The binder covers a patch of strands and neighbouring loops on a putative gamma-glutamylcyclotransferase from leotiomyceta. This surface mixes aromatic rings and prolines with a few charged side chains. The binder is a 66-residue minibinder that presents two helices and their connecting loop.

Target sequence: MSDSPALGGSSPPTAPPLPPARPQSDISKDSGFILKVRSAPPDWFYQAPNPPPLIDHHAAPTGPYFFYGTLQDPCMLTEILGLDAKLNLRPGYITGYSAKLWGQYPALIDGPPGNIIEGMVFDVQTVEQGATLAEYETRAYGVKPCFIKYTDGKEPATAYGNVFMFVGDERELSEGEFDLKLWLQRMGRG

Starting binder: SEVETLRAEIARLKQPISSAQEFIARIEKYPEAADEDMRKFYELLKKEVVNDKAALAVVQEKLARQ

Backbone model:
């Protein structure tokens, strides 16, 4: 178990690929948890043998959430939140952060002042929606306040919002850029 | 129970205080990088932290009386 492959280095050949969730599986139908396991660092599952205590999700904020990773995809977001309708996401950016990689996911950390992270903003309507997003992001990310500037020319032009920042072990981070289109193609959602 | 309810409320109050303080500290490290709208958000967060700390102290004192 402790003999985990290093990121970007030699690895044992697969730990076996996850078995198909179902016969003739279409990877585009895998649950968010399965995608999380495939996108997380290779040894993440083995490093967390016990779940942490439950977080009180009654405190999950509502209002604008800035997404810079997989939740920028409306289909992913609709599926995770259990919604039936096409979502309205607005393009925008935040400043003062950097993004690295946690496995195949982007990981937001503090960065140089003025550094721009582009993304999409969704207006979370209920505490339950916020709690569901926090479950999807796992304990590796925590919700933090952020200042959002929209880029679509519509009102409001700015918002006080929320962003999931990486709060896990920074030793699990690697350099690199997240490419949503490529990630969706790898996960059968392209 | 009343104790478990109070402990949950304390945890609920502490998390946003800590998160807001991280943002505040980032702005204070590089204050010249914040534009006018970001300074307004910073000032709002500072006020919210003061109010939240006062609310937290009330709940902590109530728990201590249990």
């Amino acid at each position: 178990m402790s003999d985990s492959p290093a990121l970007g280095g030699s690895s044992p050949p697969t730990a076996p690929p996850l078995p198909p969730a179902r016969p003739q599986s279409d990877i585009s139908k895998d649950s968010g948890f399965i995608l999380k396991v495939r996108s997380a660092p290779p040894d993440w599952f083995y490093q967390a043998p016990n779940p942490p205590p439950l977080i009180d999700h009654h405190a999950a904020p509502t209002g604008p959430y800035f997404f810079y990773g997989t939740l920028q995809d409306p289909c992913m977001l609709t599926e995770i939140l259990g919604l039936d309708a096409k979502l309205n996401l607005r393009p925008g950016y935040i400043t003062g952060y950097s993004a690295k990689l946690w496995g195949q996911y982007p990981a937001l950390i503090d960065g140089p002042p003025g550094n721009i992270i582009e993304g999409m903003v969704f207006d979370v309507q209920t505490v339950e929606q916020g709690a569901t997003l926090a479950e999807y992001e796992t304990r590796a990310y925590g919700v933090k306040p952020c200042f959002i500037k929209y880029t679509d020319g519509k009102e409001p032009a700015t918002a006080y919002g929320n962003v999931f920042m990486f709060v896990g072990d920074e030793r699990e981070l690697s350099e690199g850029e997240f490419d949503l289109k490529l990630w969706l193609q790898r996960m059968g959602r392209g | 129970s009343e104790v478990e309810t109070l402990r949950a409320e304390i945890a609920r109050l502490k998390q946003p205080i800590s998160s807001a303080q991280e943002f505040i500290a980032r702005i204070e490290k590089y204050p010249e990088a914040a534009d006018e709208d970001m300074r307004k958000f910073y000032e709002l967060l500072k006020k919210e932290v003061v109010n939240d700390k006062a609310a937290l102290a009330v709940v902590q004192e109530k728990l201590a009386r249990q």

All structures here are computed, and every gain, loss or tie is an estimate rather than a measurement. Each design carries substitutions in the template, meaning the best binder so far, and is compared with it. The starting binder is the first template.

## Design 1: Arg26Thr

Under Arg26Thr, predicted binding is much worse, and the template stays. Arg26, on the binder's first helix, forms a salt bridge with target Asp110 and both hydrogen-bonds to and lies against target Tyr97. With threonine, no reliable complex emerges. The short, neutral side chain probably lacks the reach and charge to serve these partners.

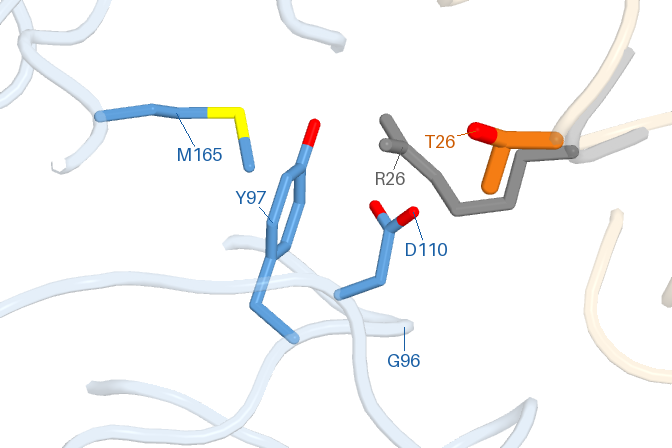
Arg26Thr laid onto the earlier pose near target Gly96, Tyr97 and Asp110, with the old side chain gray, the new one orange and target residues blue. These views use one predicted model apiece and draw its polar contacts as dashes; the description keeps to bonds found in a majority of the models.

## Design 2: Ala20Gln

The modelled interface with Ala20Gln is about as good as the template's, and the substitution is not kept. Alanine at this first-helix position only grazes target Pro145, and so does glutamine. There appears to be room for a longer polar side chain, but it finds no new partner.

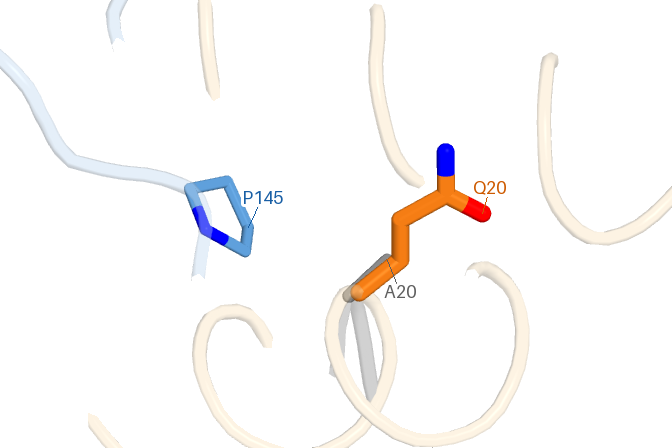
Ala20Gln beside target Pro145.

## Design 3: Tyr30Met

The Tyr30Met variant is predicted to bind far less well and is dropped. Tyr30, in the binder's loop, rests on target Pro113, while the methionine variant has no dependable placement. Aromatic rings stack well on proline, and a flexible hydrophobic chain may be a poor replacement for that flat face.

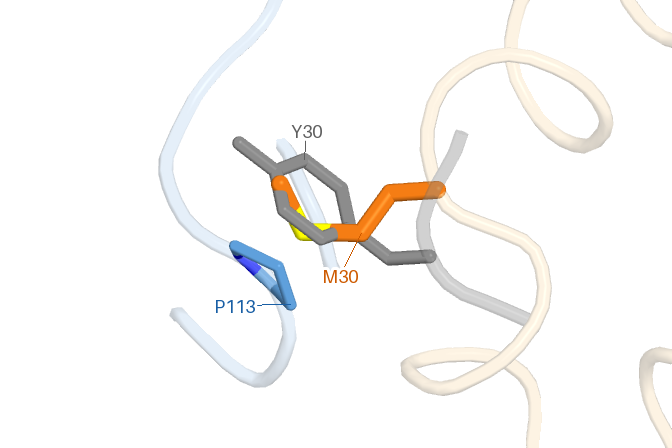
Tyr30Met beside target Pro113.

## Design 4: Tyr30Asn

With Tyr30Asn, computed binding falls sharply, so tyrosine remains. Again the complex cannot be modelled with confidence. Asparagine is polar like the tyrosine hydroxyl but offers little surface to target Pro113, which suggests that the ring is the useful part.

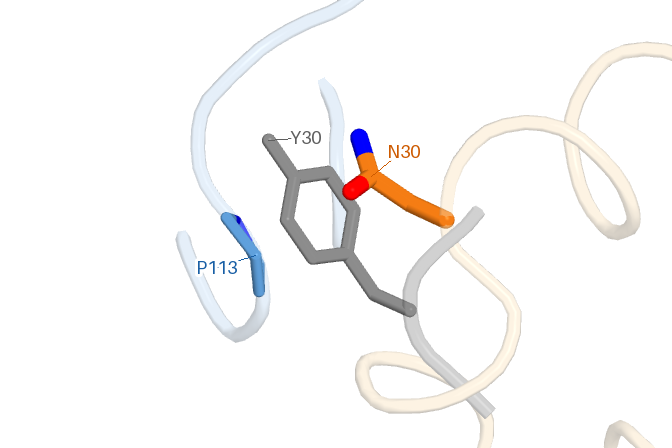
Tyr30Asn beside target Pro113.

## Design 5: Ser19Lys

The predicted interface with Ser19Lys is far poorer than the template's, and the design is set aside. Ser19, on the first helix, sits against target Lys144. The lysine variant settles into no convincing pose. A long side chain may crowd this spot, and a positive charge beside the target's lysine could add repulsion.

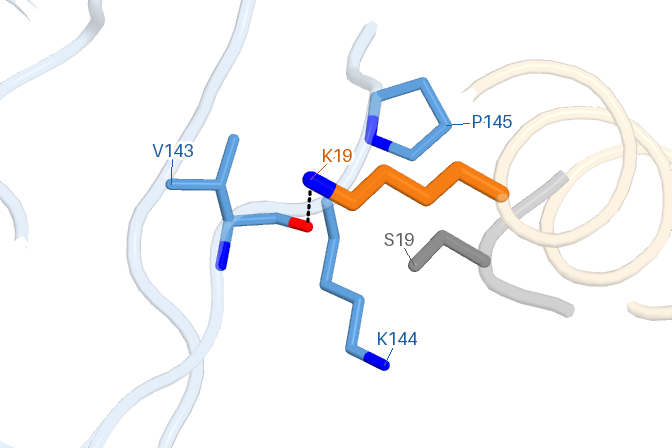
Ser19Lys near target Val143, Lys144 and Pro145.

## Design 6: Lys40Tyr

The Lys40Tyr variant is expected to bind less well and is not retained. Lys40, on the second helix, brushes target Tyr160, whereas tyrosine makes no lasting contact. Binder Arg12 also loses its packing on target Ala59, and binder Phe41 loses target Pro145. The new ring may disturb the fit nearby without contributing anything itself.

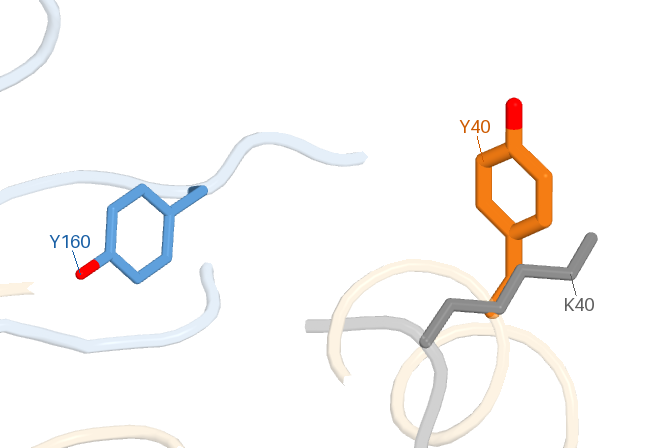
Lys40Tyr near target Tyr160.

## Design 7: Tyr30Phe

Under Tyr30Phe, predicted binding is essentially unchanged, and the template stands. Phenylalanine lies on target Pro113 as tyrosine does. Set beside the methionine and asparagine results, this suggests that the position needs a ring and can spare the hydroxyl.

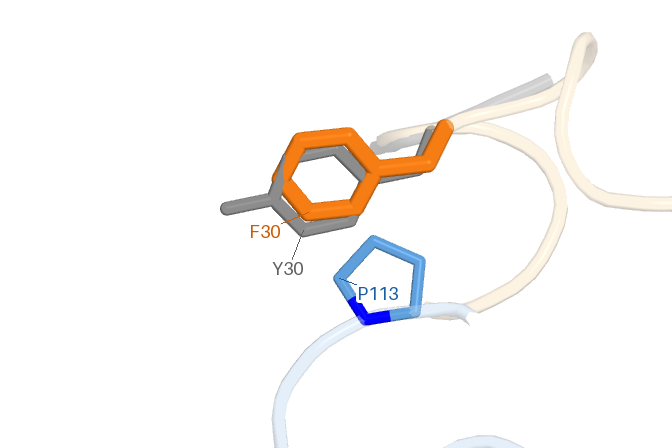
Tyr30Phe against target Pro113.

## Design 8: Met38Glu

The modelled interface with Met38Glu is better, and this design becomes the template. Both side chains pack on target Phe147 from the second helix, glutamate presumably through the carbon portion of its chain. The binder shifts, and its Arg12 loses contact with target Ala59. No new salt bridge appears, so the contacts leave the gain unexplained.

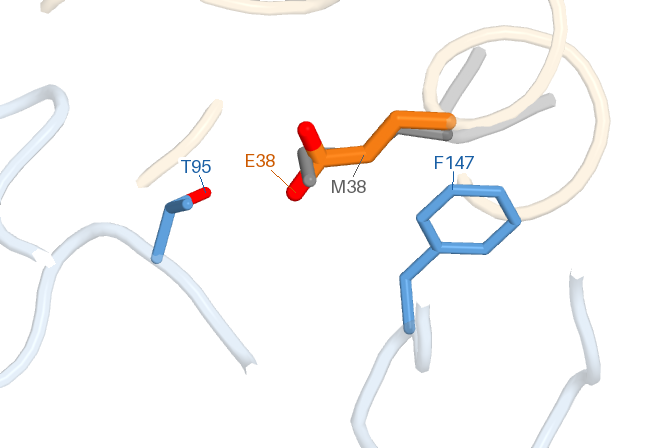
Met38Glu near target Thr95 and Phe147, with the old binder laid onto the new pose.

## Design 9: Lys29Arg and Tyr30His

The variant combining Lys29Arg and Tyr30His is predicted to bind better, and both substitutions carry forward. Lys29, at the end of the first helix, has no steady partner, but arginine forms a salt bridge with target Asp110. His30 keeps a flat aromatic ring on target Pro113, and the pose shifts. The added charge pair is a plausible contributor, but neither substitution is tested alone, so the credit cannot be assigned.

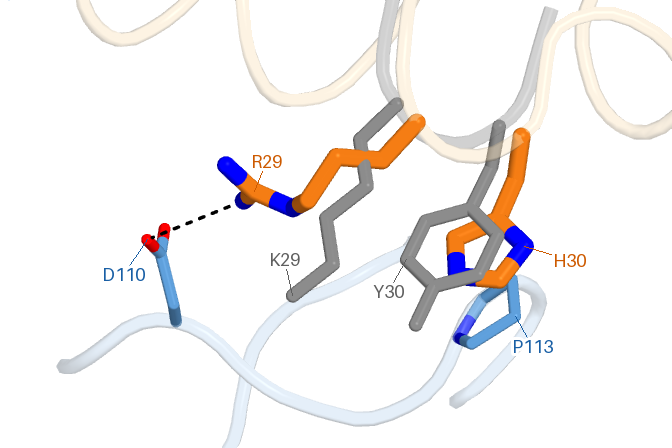
Lys29Arg and Tyr30His near target Asp110 and Pro113.

## Design 10: Ala11Ser

With Ala11Ser, computed binding stays about the same, and alanine is retained. Neither residue makes a lasting target contact from this first-helix position. The pose moves, but the added hydroxyl seems to have nothing to hold.

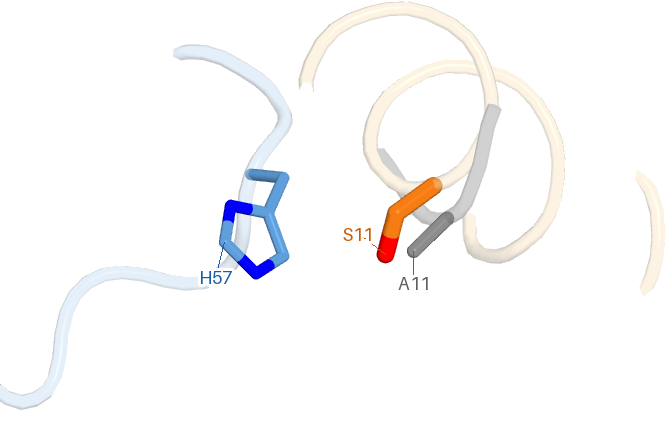
Ala11Ser with target His57 nearby.

## Design 11: Asp37His

The predicted interface with Asp37His is much weaker than the template's, and the substitution is discarded. Asp37, early in the second helix, packs on target Phe147. Histidine leaves the binder without a reliable placement. Its ring may be too bulky here, or the lost negative charge may matter, since acidic residues tend to stabilize the start of a helix.

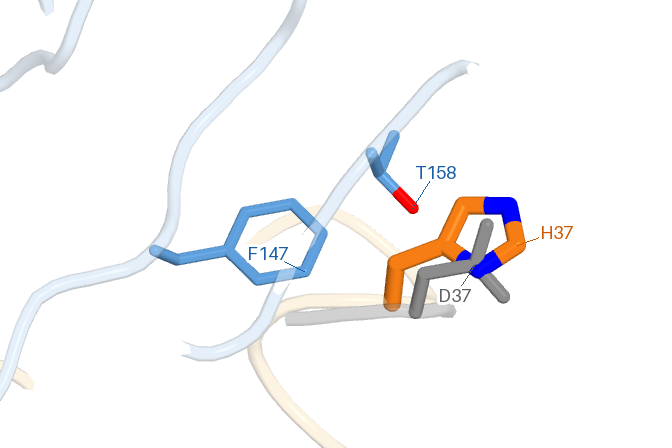
Asp37His near target Phe147 and Thr158.

## Design 12: Asn51Thr

The Asn51Thr variant is expected to bind about equally well, so the template is unchanged. This second-helix position has no steady target contact with either side chain. Although the pose shifts, exchanging one small polar residue for another here appears harmless.

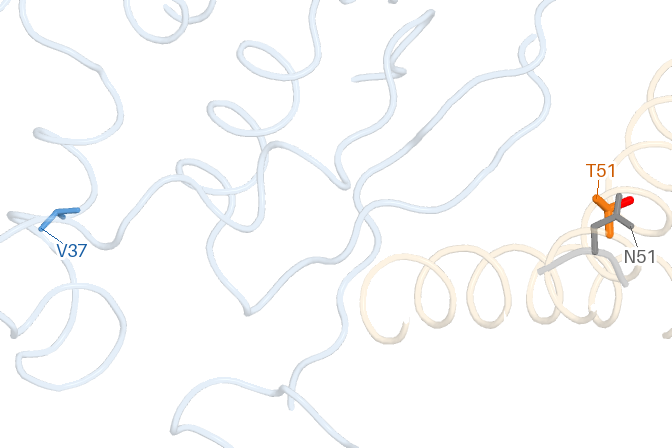
Asn51Thr with target Val37 nearby.

## Design 13: Val3Ala and Lys62Ala

Under Val3Ala and Lys62Ala together, predicted binding is much the same, and neither is kept. The positions lie near the binder's two ends, one on each helix, and hold no target contact before or after. The pose shifts, but the trimmed side chains are probably too distant to matter.

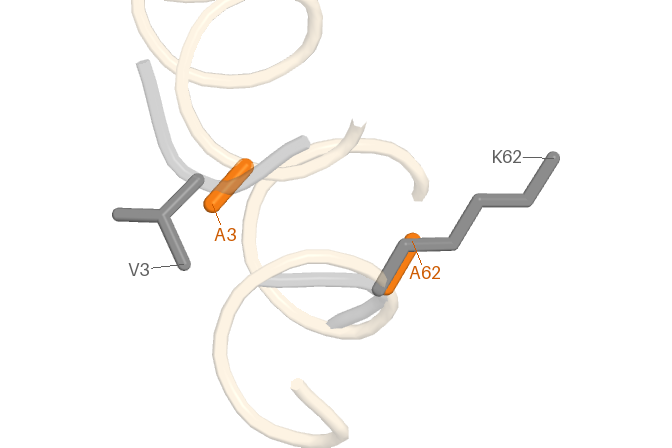
Val3Ala and Lys62Ala, with the old binder laid onto the new pose and no target residue close enough to draw.

## Design 14: Pro16Lys

The modelled interface with Pro16Lys improves on the template's, and the substitution carries forward. Neither residue makes a steady target contact, so direct interactions do not account for the result. Proline lacks the backbone NH needed for helical hydrogen bonding, and replacing it may let the first helix sit differently, consistent with the shift in pose.

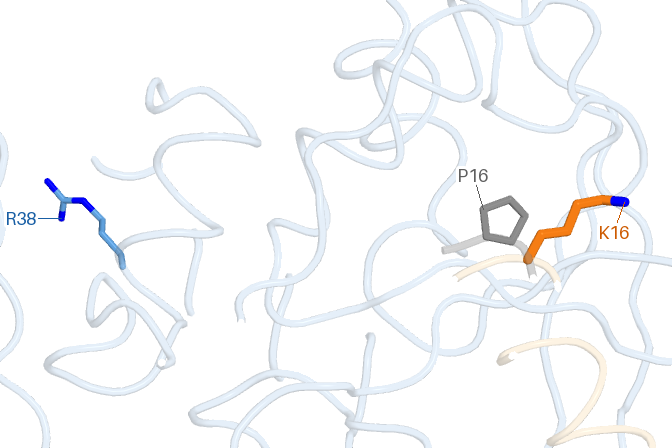
Pro16Lys with target Arg38 nearby.

## Design 15: Ser19Met

The Ser19Met variant is predicted to bind far worse, and serine stays. Methionine keeps the contact with target Lys144 and adds target Pro145. Binder Arg26 trades packing on target Gly96 for a hydrogen bond to its backbone, while binder Arg12 and Leu45 lose target Ala59 and Pro145, respectively. Since lysine also fares badly here, size is a likelier common cause than charge.

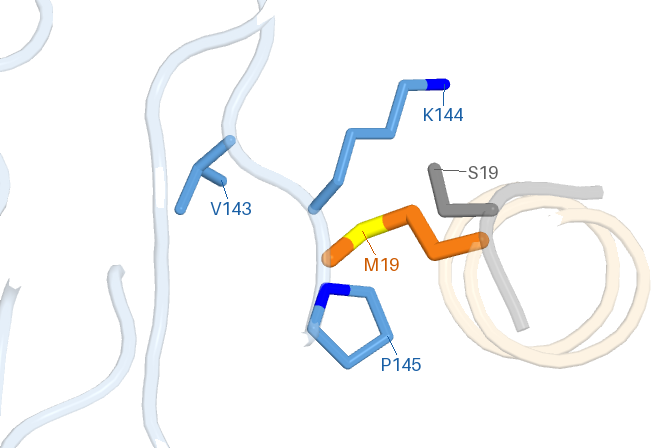
Ser19Met near target Val143, Lys144 and Pro145.

## Design 16: Phe41Met

With Phe41Met, computed binding is better, and this design becomes the template. Phe41, on the second helix, touches target Pro145, Cys146, Phe147 and Tyr160, while methionine keeps only the two aromatic partners.

The binder moves. Its Ser19 leaves target Lys144 and hydrogen-bonds to target Tyr160 through both backbone and side chain, and its Gln15 packs on target Pro61. Binder Arg12 and Phe23 lose target Ala59 and Cys146, respectively. Removing the bulky ring may allow a better seating of the first helix.

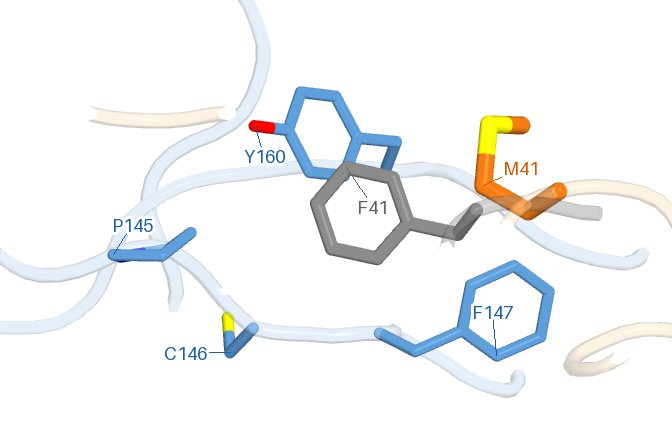
Phe41Met near target Pro145, Cys146, Phe147 and Tyr160.

## Design 17: Met41Ala

The predicted interface with Met41Ala is roughly level with the template's, so methionine remains. Alanine still touches target Phe147 but not Tyr160, and binder Ser19 loses its side-chain hydrogen bond to that tyrosine. New packing may compensate: binder Ala11, Ser19 and Asp37 meet target His58, Pro145 and Thr158, respectively. Position 41 apparently needs little bulk.

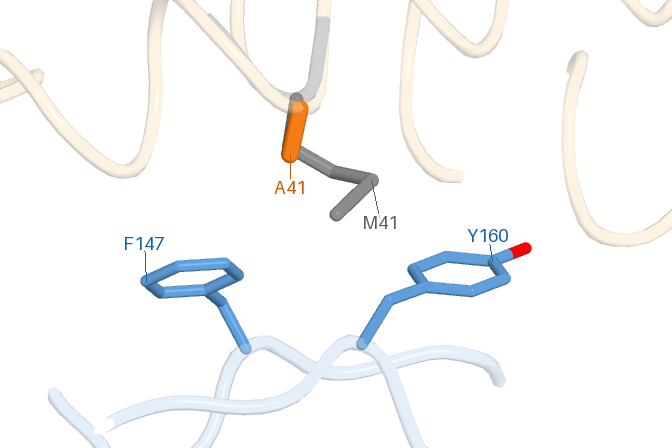
Met41Ala near target Phe147 and Tyr160.

## Design 18: Phe23Leu and Leu45Val

The variant with Phe23Leu and Leu45Val is expected to bind much less well, and both are dropped. On the first helix, Phe23 packs on target Pro145, Phe147 and Tyr160, and leucine exchanges Phe147 for Cys146. On the second, Val45 touches target Tyr160 as Leu45 does. Binder Gln15 loses target Pro61, and the backbone of binder Ser19 loses its hydrogen bond to target Tyr160. Two smaller side chains may underfill the hydrophobic centre, though neither can be blamed individually.

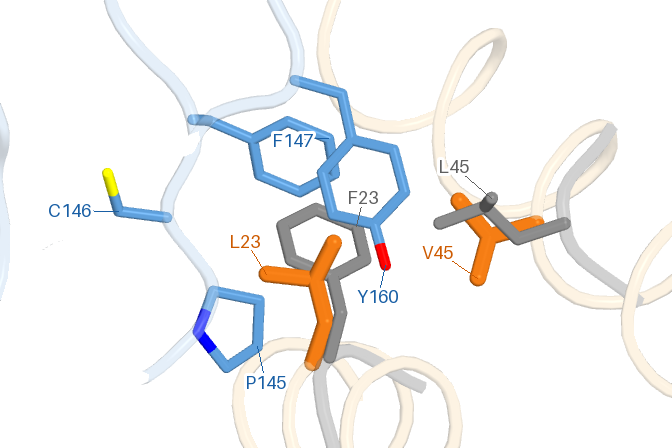
Phe23Leu and Leu45Val near target Pro145, Cys146, Phe147 and Tyr160.

## The final binder

The best overall is design 16, which carries Pro16Lys, Lys29Arg, Tyr30His, Met38Glu and Phe41Met. Its interface is modelled with confidence, and it is predicted to bind far better than the starting binder.

Final sequence: SEVETLRAEIARLKQKISSAQEFIARIERHPEAADEDERKMYELLKKEVVNDKAALAVVQEKLARQ

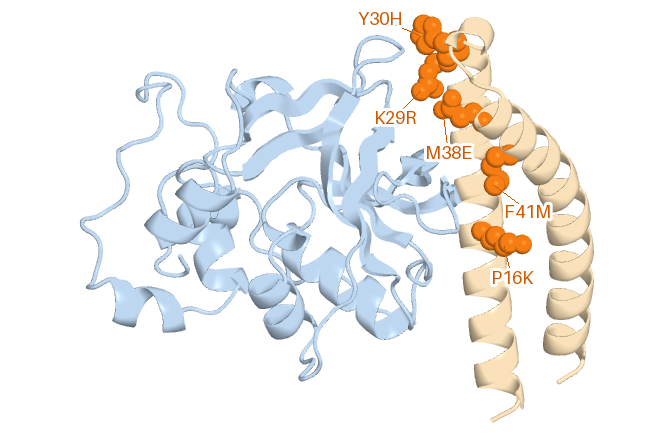
The whole final complex, with the target pale blue, the binder pale orange and the side chains that differ from the start as orange spheres.

## What the target wants

The predictions favor hydrophobic cover over target Pro145, Phe147 and Tyr160, supplied by binder Phe23, Met41 and Leu45. Position 41 does better with methionine than phenylalanine and tolerates alanine. Binder Asp37 and Glu38 also lie against target Phe147, showing that acidic side chains can border this patch.

Around that centre, the models favor arginine at binder position 26 for target Gly96, Tyr97 and Asp110, and an aromatic ring at 30 for target Pro113. Position 19 suits a small serine, which joins the backbone of binder Ala20 in hydrogen-bonding to target Tyr160. Binder Glu22 and Asp35 pair with target Lys144 and Lys149, and binder Gln15 rests on target Pro61, though these three are never varied. Lysine is preferred over proline at binder position 16. Arg29 arrives as part of a favorable pair, but its salt bridge is not among the final contacts.

The predictions argue against replacing the binder's Arg26 with a short neutral residue, losing the ring at 30, placing long side chains at 19, introducing histidine at 37 or tyrosine at 40, and shrinking 23 and 45 together.